Designing a minibinder for a bacterial nuclear transport factor 2 family protein

The target is a bacterial nuclear transport factor 2 family protein: MADHDATQLIDAYCAAWSEPDPGRRREILGGVWADGGTYTDPNVHAVGLDDLLAHIGSVVARRPGARVVRTSRVDVHHGLARFAWQVVQADGTALPEGLDLAEFTGDGRIRRIVGFFGPLAKA

Starting binder: MREEIFRLLDEIVENKDDEEKKREYVREIIERAKGDKQKEAAEIIIEYFKEKKDEISSNQIMGFIYLLELEGPEMGELVLRLLKGLFQ

Here is the predicted structure of the unmutated complex.
């Protein structure tokens, strides 16, 4: 998968987290999410589009006007990507950066997201 | 209140992979802090993370804060605001 294609998928993924309308969010995420794809972070393991949309909906409801912004390049190899992101609150305040890993299908959909919150500690 | 919140936070840290237990303990923190005790509870939570900073990761700290935000957004926002000083 070319870096440009992965970036477009990840930006659509972030746009879904930034979309307050549930129907529009389903259109955005459903256009890039693989059948049965999974999302895992420290608090949640979601399986499939409907499960993930329900989780995103609960988070977005608690953060009116917030956006999720990709803050790094998307690094890709072997159909795997890493990228950083921040929640930017309605007043412009950026929350601590998170780091995600993504896995893509051969036909260009997101099969798996694994997320970690907050900055990496230096050794 | 301090001893009780510390005990609940210890349980959350010990059960980091158990989504439902973490939610239960978070809800218990919110219940004990409801009303005019939210600021005191938030300060206790920050005190805990300062004391444990070498034992728990930013992933666990931010995970807790985001879970707190889901279960009690007023507490979550207050703790997050105070916590920004901790990482810097």

All structures and binding outcomes described here are computed predictions, and none has been measured.

1. Q: With the starting binder as the template, what does N to L at position 59 do? A: It is predicted to be very harmful. N59, in binder helix 4, lies against target P42 and F116 and hydrogen bonds to the backbone of target F117. Leucine keeps the packing but loses the bonding, and the binder shifts. The asparagine amide probably helps anchor this helix.

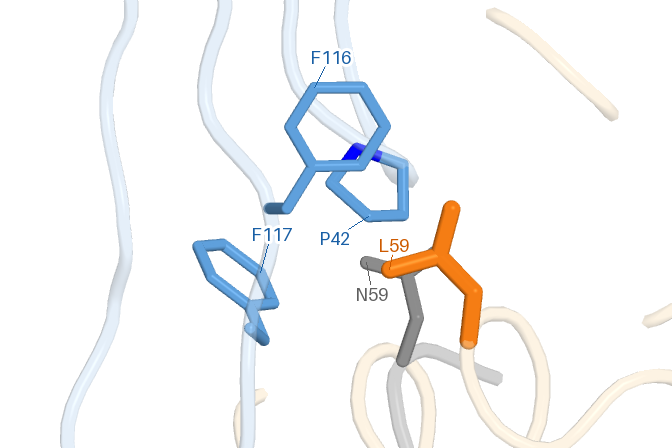
N to L at position 59 beside target P42, F116 and F117, with the old side chain gray, the new one orange and target residues blue. Only one of the repeated predictions is pictured each time, with dashes for its possible hydrogen bonds; the discussion ignores those that don't recur across predictions.

2. Q: How does L to F at position 80, in helix 5, fare? A: It is predicted to be harmless, and the template stays. Both side chains rest on target L95, so the larger ring seems to add little.

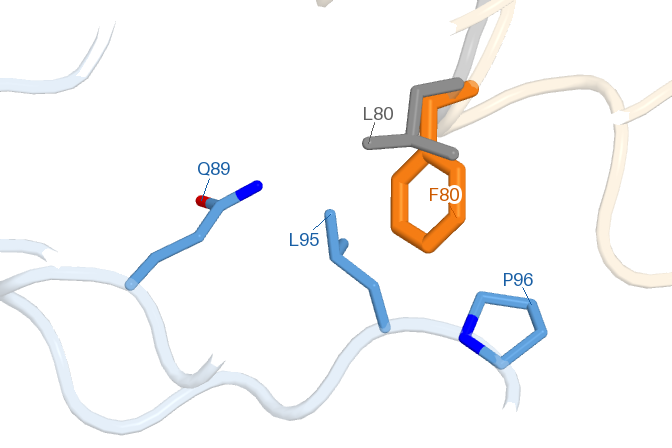
L to F at position 80, with target Q89, L95 and P96.

3. Q: What about Y to E at position 66, in helix 4? A: It ranks about level and is not adopted. Glutamate keeps tyrosine's contact with target F117 and hydrogen bonds to target N43, but sits near the negative target D41. The new bond and the repulsion may cancel.

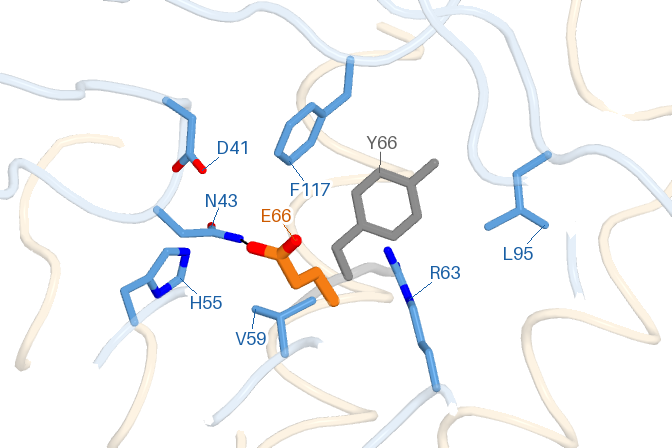
Y to E at position 66, with target D41, N43 and F117.

4. Q: What follows from M to W at position 62, G to Y at position 63 and L to M at position 80? A: The set is computed to be strongly unfavorable. In helix 4, W62 extends methionine's contact with target P96 and F117 to G118 and P119, while Y63 trades glycine's backbone hydrogen bond to target N43 for packing. Binder M80 moves from target L95 to P96. Added bulk may explain why the binder shifts, though no substitution can be singled out.

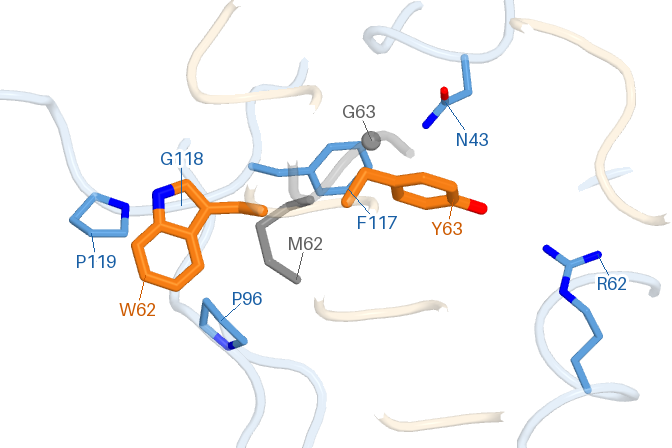
M to W at position 62 and G to Y at position 63, with target N43, P96 and F117.

5. Q: And S to D at position 58, M to E at position 62 and L to I at position 80? A: This variant ranks far lower. The binder moves, and the three positions lose their steady contacts: 58 with target G118 and P119, 62 with target P96 and F117, and 80 with target L95. Carboxylates plausibly suit this largely nonpolar patch poorly, but their effect is not isolated.

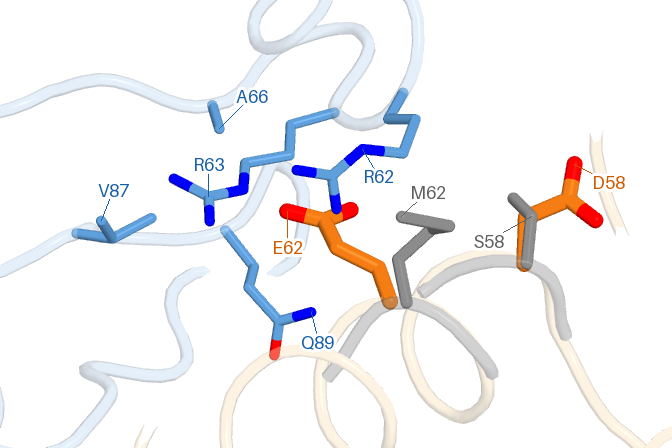
M to E at position 62 and S to D at position 58, with the old binder overlaid on the new pose near target R62, R63 and V87.

6. Q: What does N to F at position 59 do? A: It underperforms badly in silico. The ring touches target F116 but gives up target P42 and the bonds to the F117 backbone, and the binder shifts. As with leucine, nonpolar packing apparently cannot replace the amide.

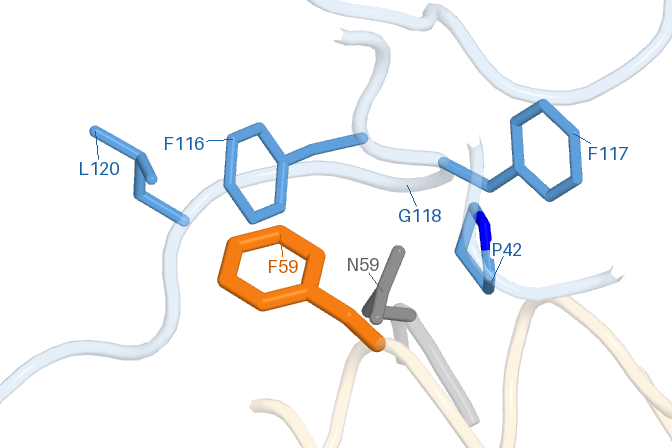
N to F at position 59, with target P42, F116 and F117.

7. Q: How does Y to R at position 66 compare? A: It is expected to hurt. Arginine still meets target F117 and also reaches target V59 and R63, while binder E69 stops packing against R63. Placing a positive charge beside that target arginine may outweigh the added contact.

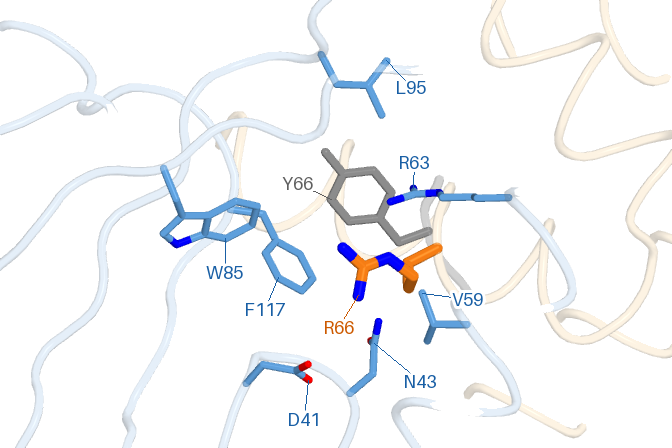
Y to R at position 66, with target V59, R63 and F117.

8. Q: What happens with E to R at position 19, in helix 2? A: The design ranks lower. Glutamate lies along target N43 and V44 and hydrogen bonds to the H45 backbone. Arginine keeps V44 but bonds to target H55 instead. The binder repositions and its S58 leaves target G118 and P119, so the cost may partly arise far from the substitution.

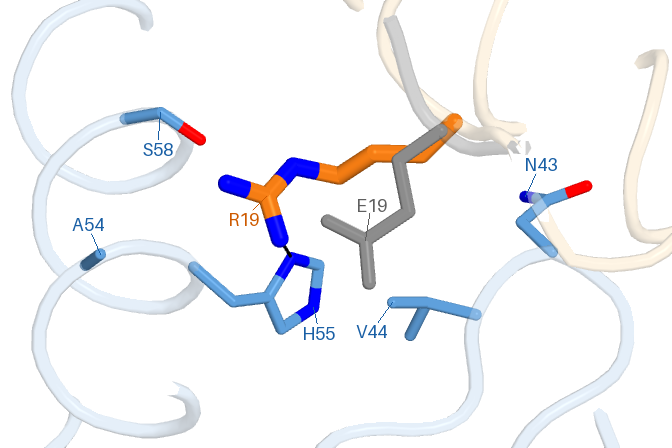
E to R at position 19, with the old binder overlaid on the new pose near target N43, V44 and H55.

9. Q: What about S to N at position 58, in helix 4? A: It is predicted to be helpful, and this design becomes the template. Like serine, asparagine touches target P119 and hydrogen bonds to its backbone, though the contact with target G118 lapses. These contacts do not explain the gain.

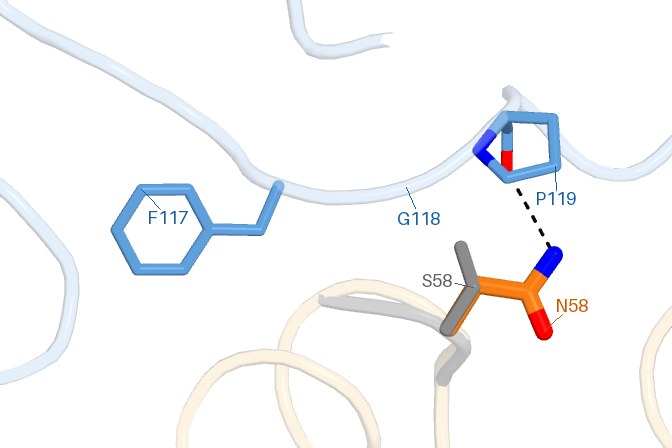
S to N at position 58, with target F117, G118 and P119.

10. Q: How do N to F at position 58, G to T at position 63 and L to T at position 70 fare together? A: They are computed to be highly unfavorable. Binder F58 touches target P119 without the hydrogen bond, and T63 adds contact with target P42. Further along helix 4, T70 engages target R62 but gives up leucine's packing on target V59. Either loss could contribute, as could crowding at position 63.

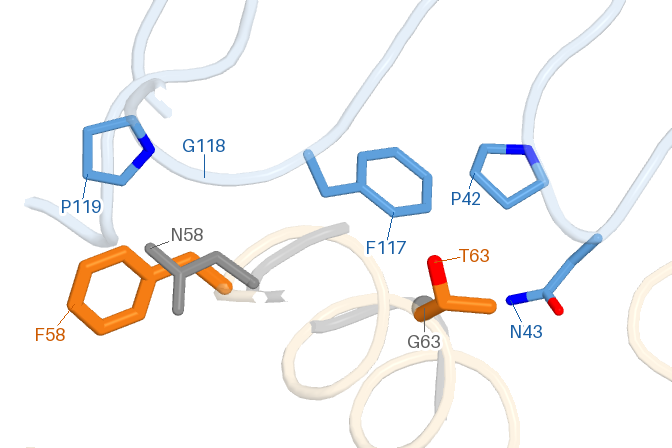
N to F at position 58 and G to T at position 63, with target P42, N43 and P119.

11. Q: What comes of I to L at position 65, Y to Q at position 66 and L to D at position 70? A: The variant ranks far below the template. Position 65 makes no lasting target contact either way. Binder Q66 keeps target F117 and bonds to target N43, but loses target L95, which tyrosine reaches in this template. Binder D70 forms a salt bridge with target R62 and leaves V59. The polar gains seem not to repay the lost nonpolar packing.

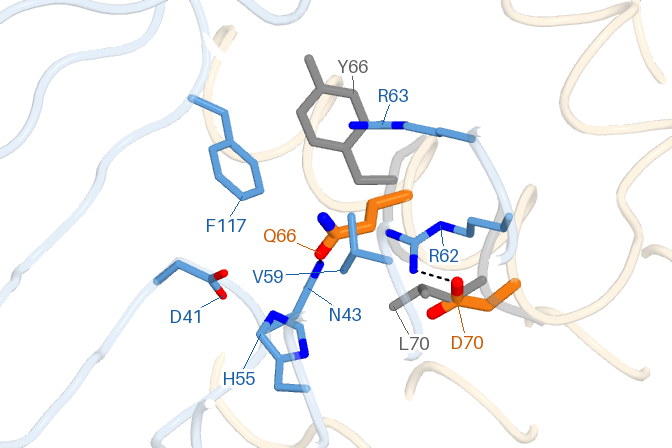
Y to Q at position 66 and L to D at position 70, with target N43, V59, R62 and F117.

12. Q: What does Y to S at position 66 do? A: It is predicted to be harmful. Serine touches target F117 but not L95. It also lacks the bond to target N43 that glutamate makes in step 3, so perhaps nothing compensates for the missing ring.

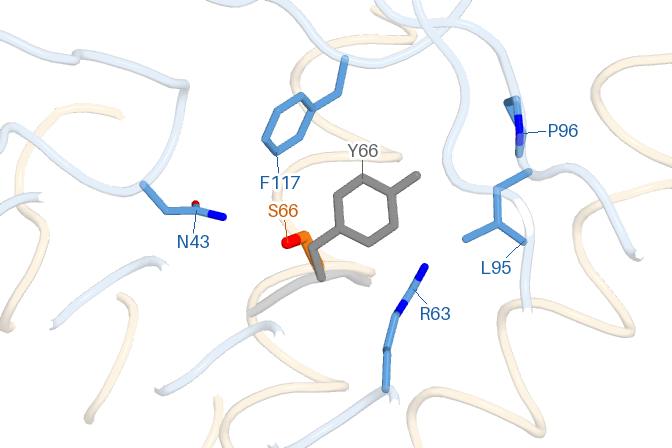
Y to S at position 66, with target N43, L95 and F117.

13. Q: What about K to L at position 22, E to G at position 69 and P to Y at position 73? A: Together they are predicted to be harmless, and the template is unchanged. In helix 2, L22 loses lysine's hydrogen bonds to target P42 and N43. Binder G69 loses the salt bridge to target R63, and Y73, in a loop, only grazes target R62, where proline nestles. A new salt bridge from binder E77 to target R63 may compensate.

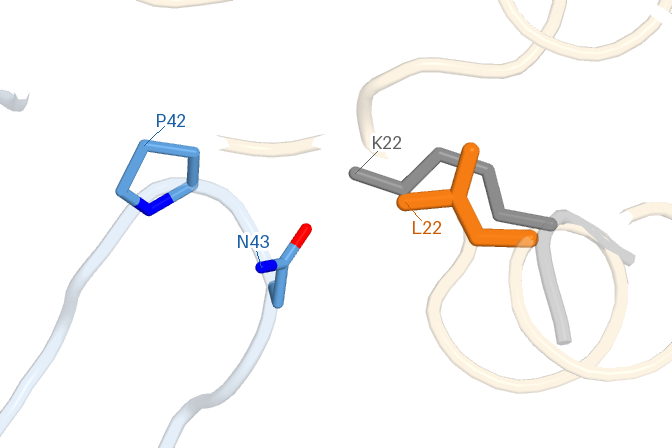
K to L at position 22, with target P42 and N43.

14. Q: How does E to L at position 19 fare? A: It underperforms in silico. Leucine retains target V44 but neither the N43 contact nor the bond to the H45 backbone. Binder N59 also loses its backbone-to-backbone bond with target F117. Like arginine, leucine may cover too little of the target stretch from N43 to H45.

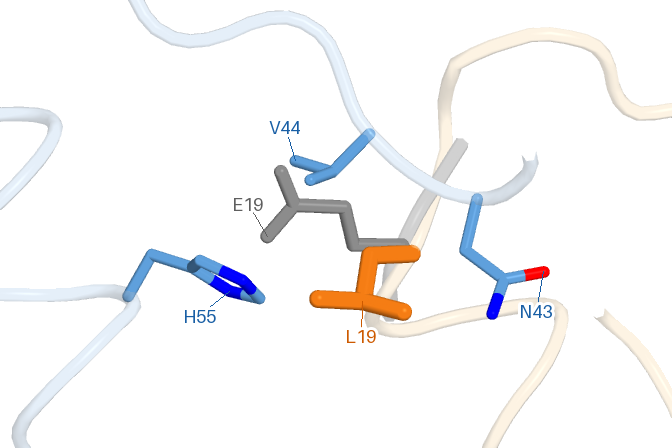
E to L at position 19, with the old binder overlaid on the new pose near target N43, V44 and H55.

15. Q: What follows from N to Y at position 15, Y to Q at position 66 and L to V at position 86? A: The combination is expected to hurt greatly. Positions 15 and 86, in helices 1 and 5, have no stable target contact before or after. Binder Q66 again exchanges target L95 for a bond to N43, while binder E19 and K22 lose their bonds to target H45 and N43, respectively. Glutamine is shared with step 11 but never tested alone, so the blame is uncertain.

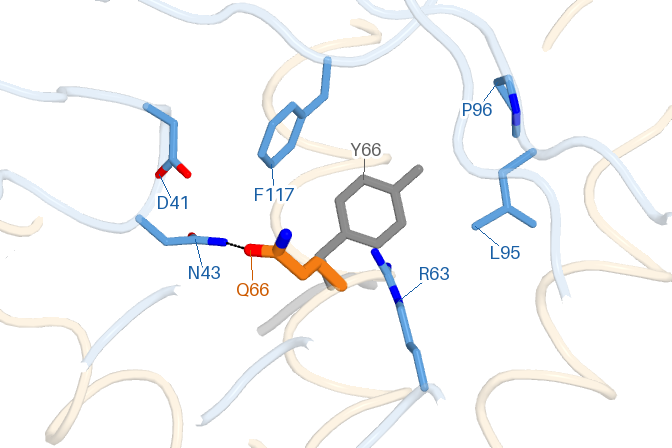
Y to Q at position 66, with target N43, L95 and F117.

16. Q: What does R to L at position 23, in helix 2, do? A: It is computed to be very unfavorable. Arginine only brushes target N43 and V44, whereas leucine settles against target R62 in a shifted complex. Binder E19 and N58 lose their bonds to the backbones of target H45 and P119, respectively. A residue with little direct contact may still help set the binder's orientation.

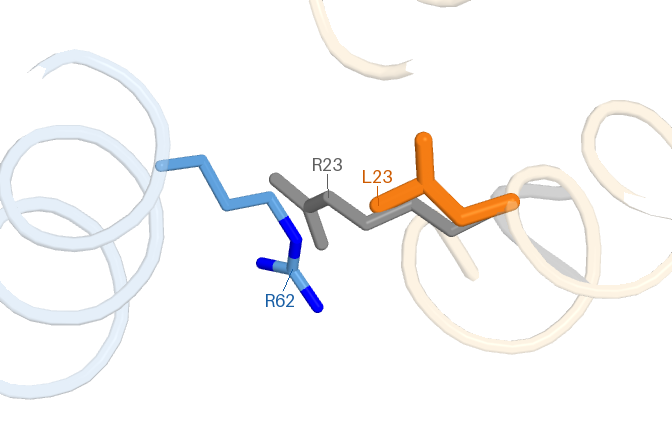
R to L at position 23, with the old binder overlaid on the new pose near target R62.

17. Q: How does L to E at position 80 compare? A: It outperforms the template in silico by a wide margin and replaces it. Leucine here just skims target L95, and glutamate has no steady partner, although binder E69 gains packing and a backbone hydrogen bond with target R62. The direct contacts hardly explain so large a gain. Attraction toward the positive target R62 and R63 is one possibility.

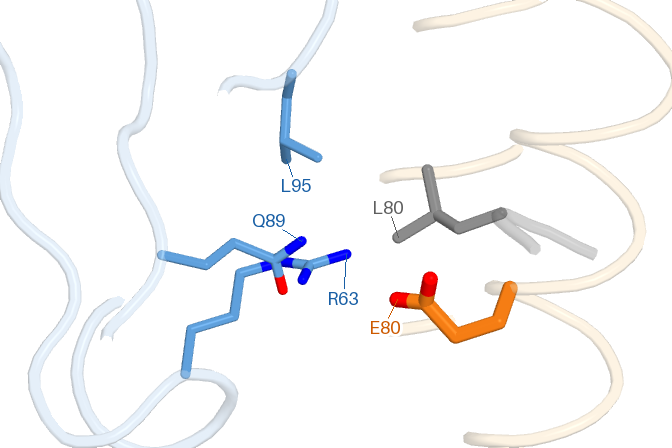
L to E at position 80, with target R63, Q89 and L95.

18. Q: What comes of E to K at position 14, E to F at position 19 and L to N at position 67? A: The design ranks higher, and all three substitutions enter the template. Binder F19 gives up glutamate's hydrogen bond but spreads across target P42, N43, V44 and H45. Position 14, in helix 1, stays without a steady contact, and position 67, in helix 4, still touches target N43. Binder R23 gains a bond to that residue's backbone as K22 loses its own bond to N43. The ring's broad coverage is a plausible cause, but it is not tested separately.

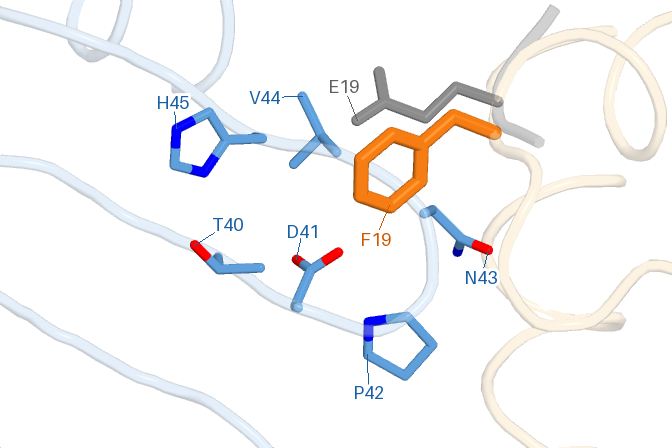
E to F at position 19, with target P42, N43, V44 and H45.

The design from step 18 is the best overall and ranks far higher than the start, with a confidently predicted interface: MREEIFRLLDEIVKNKDDFEKKREYVREIIERAKGDKQKEAAEIIIEYFKEKKDEISNNQIMGFIYNLELEGPEMGELVERLLKGLFQ

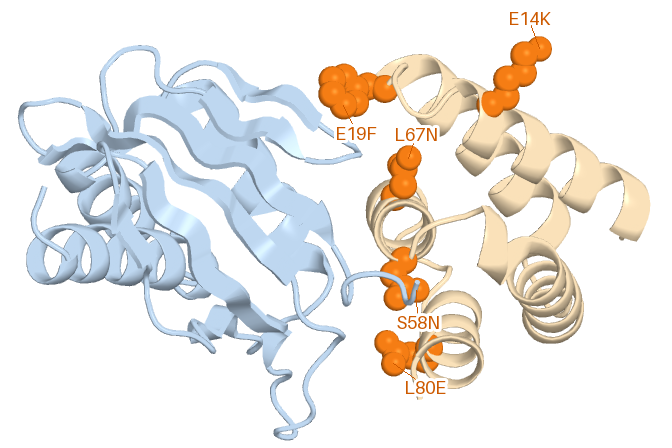
The whole final complex, with the target pale blue, the binder pale orange and side chains that differ from the start as orange spheres.

The predictions favor a binder whose helix 4 hydrogen bonds to the target backbone, with asparagine at position 59 for target F117 and at position 58 for target P119. Nonpolar packing accompanies these bonds: binder M62 on target P96 and F117, Y66 on target L95 and F117, L70 on target V59, and the unvaried F87 on target P96 and P119. Position 63 is safest as glycine, though larger residues appear only in combinations.

In helix 2, the predictions favor keeping R23 and giving position 19 a side chain that spans target N43 to H45, as glutamate and phenylalanine do. They also favor negative charge facing target R62 and R63. In the final model, binder E69 and E80 both form salt bridges with target R63, although E69 appears replaceable.

The substitutions to avoid, on these predictions, are leucine or phenylalanine at binder position 59, leucine at 23, arginine or leucine at 19, and arginine or serine at 66. Combinations that add bulk or charge at 62, or make 70 small and polar, are also expected to hurt.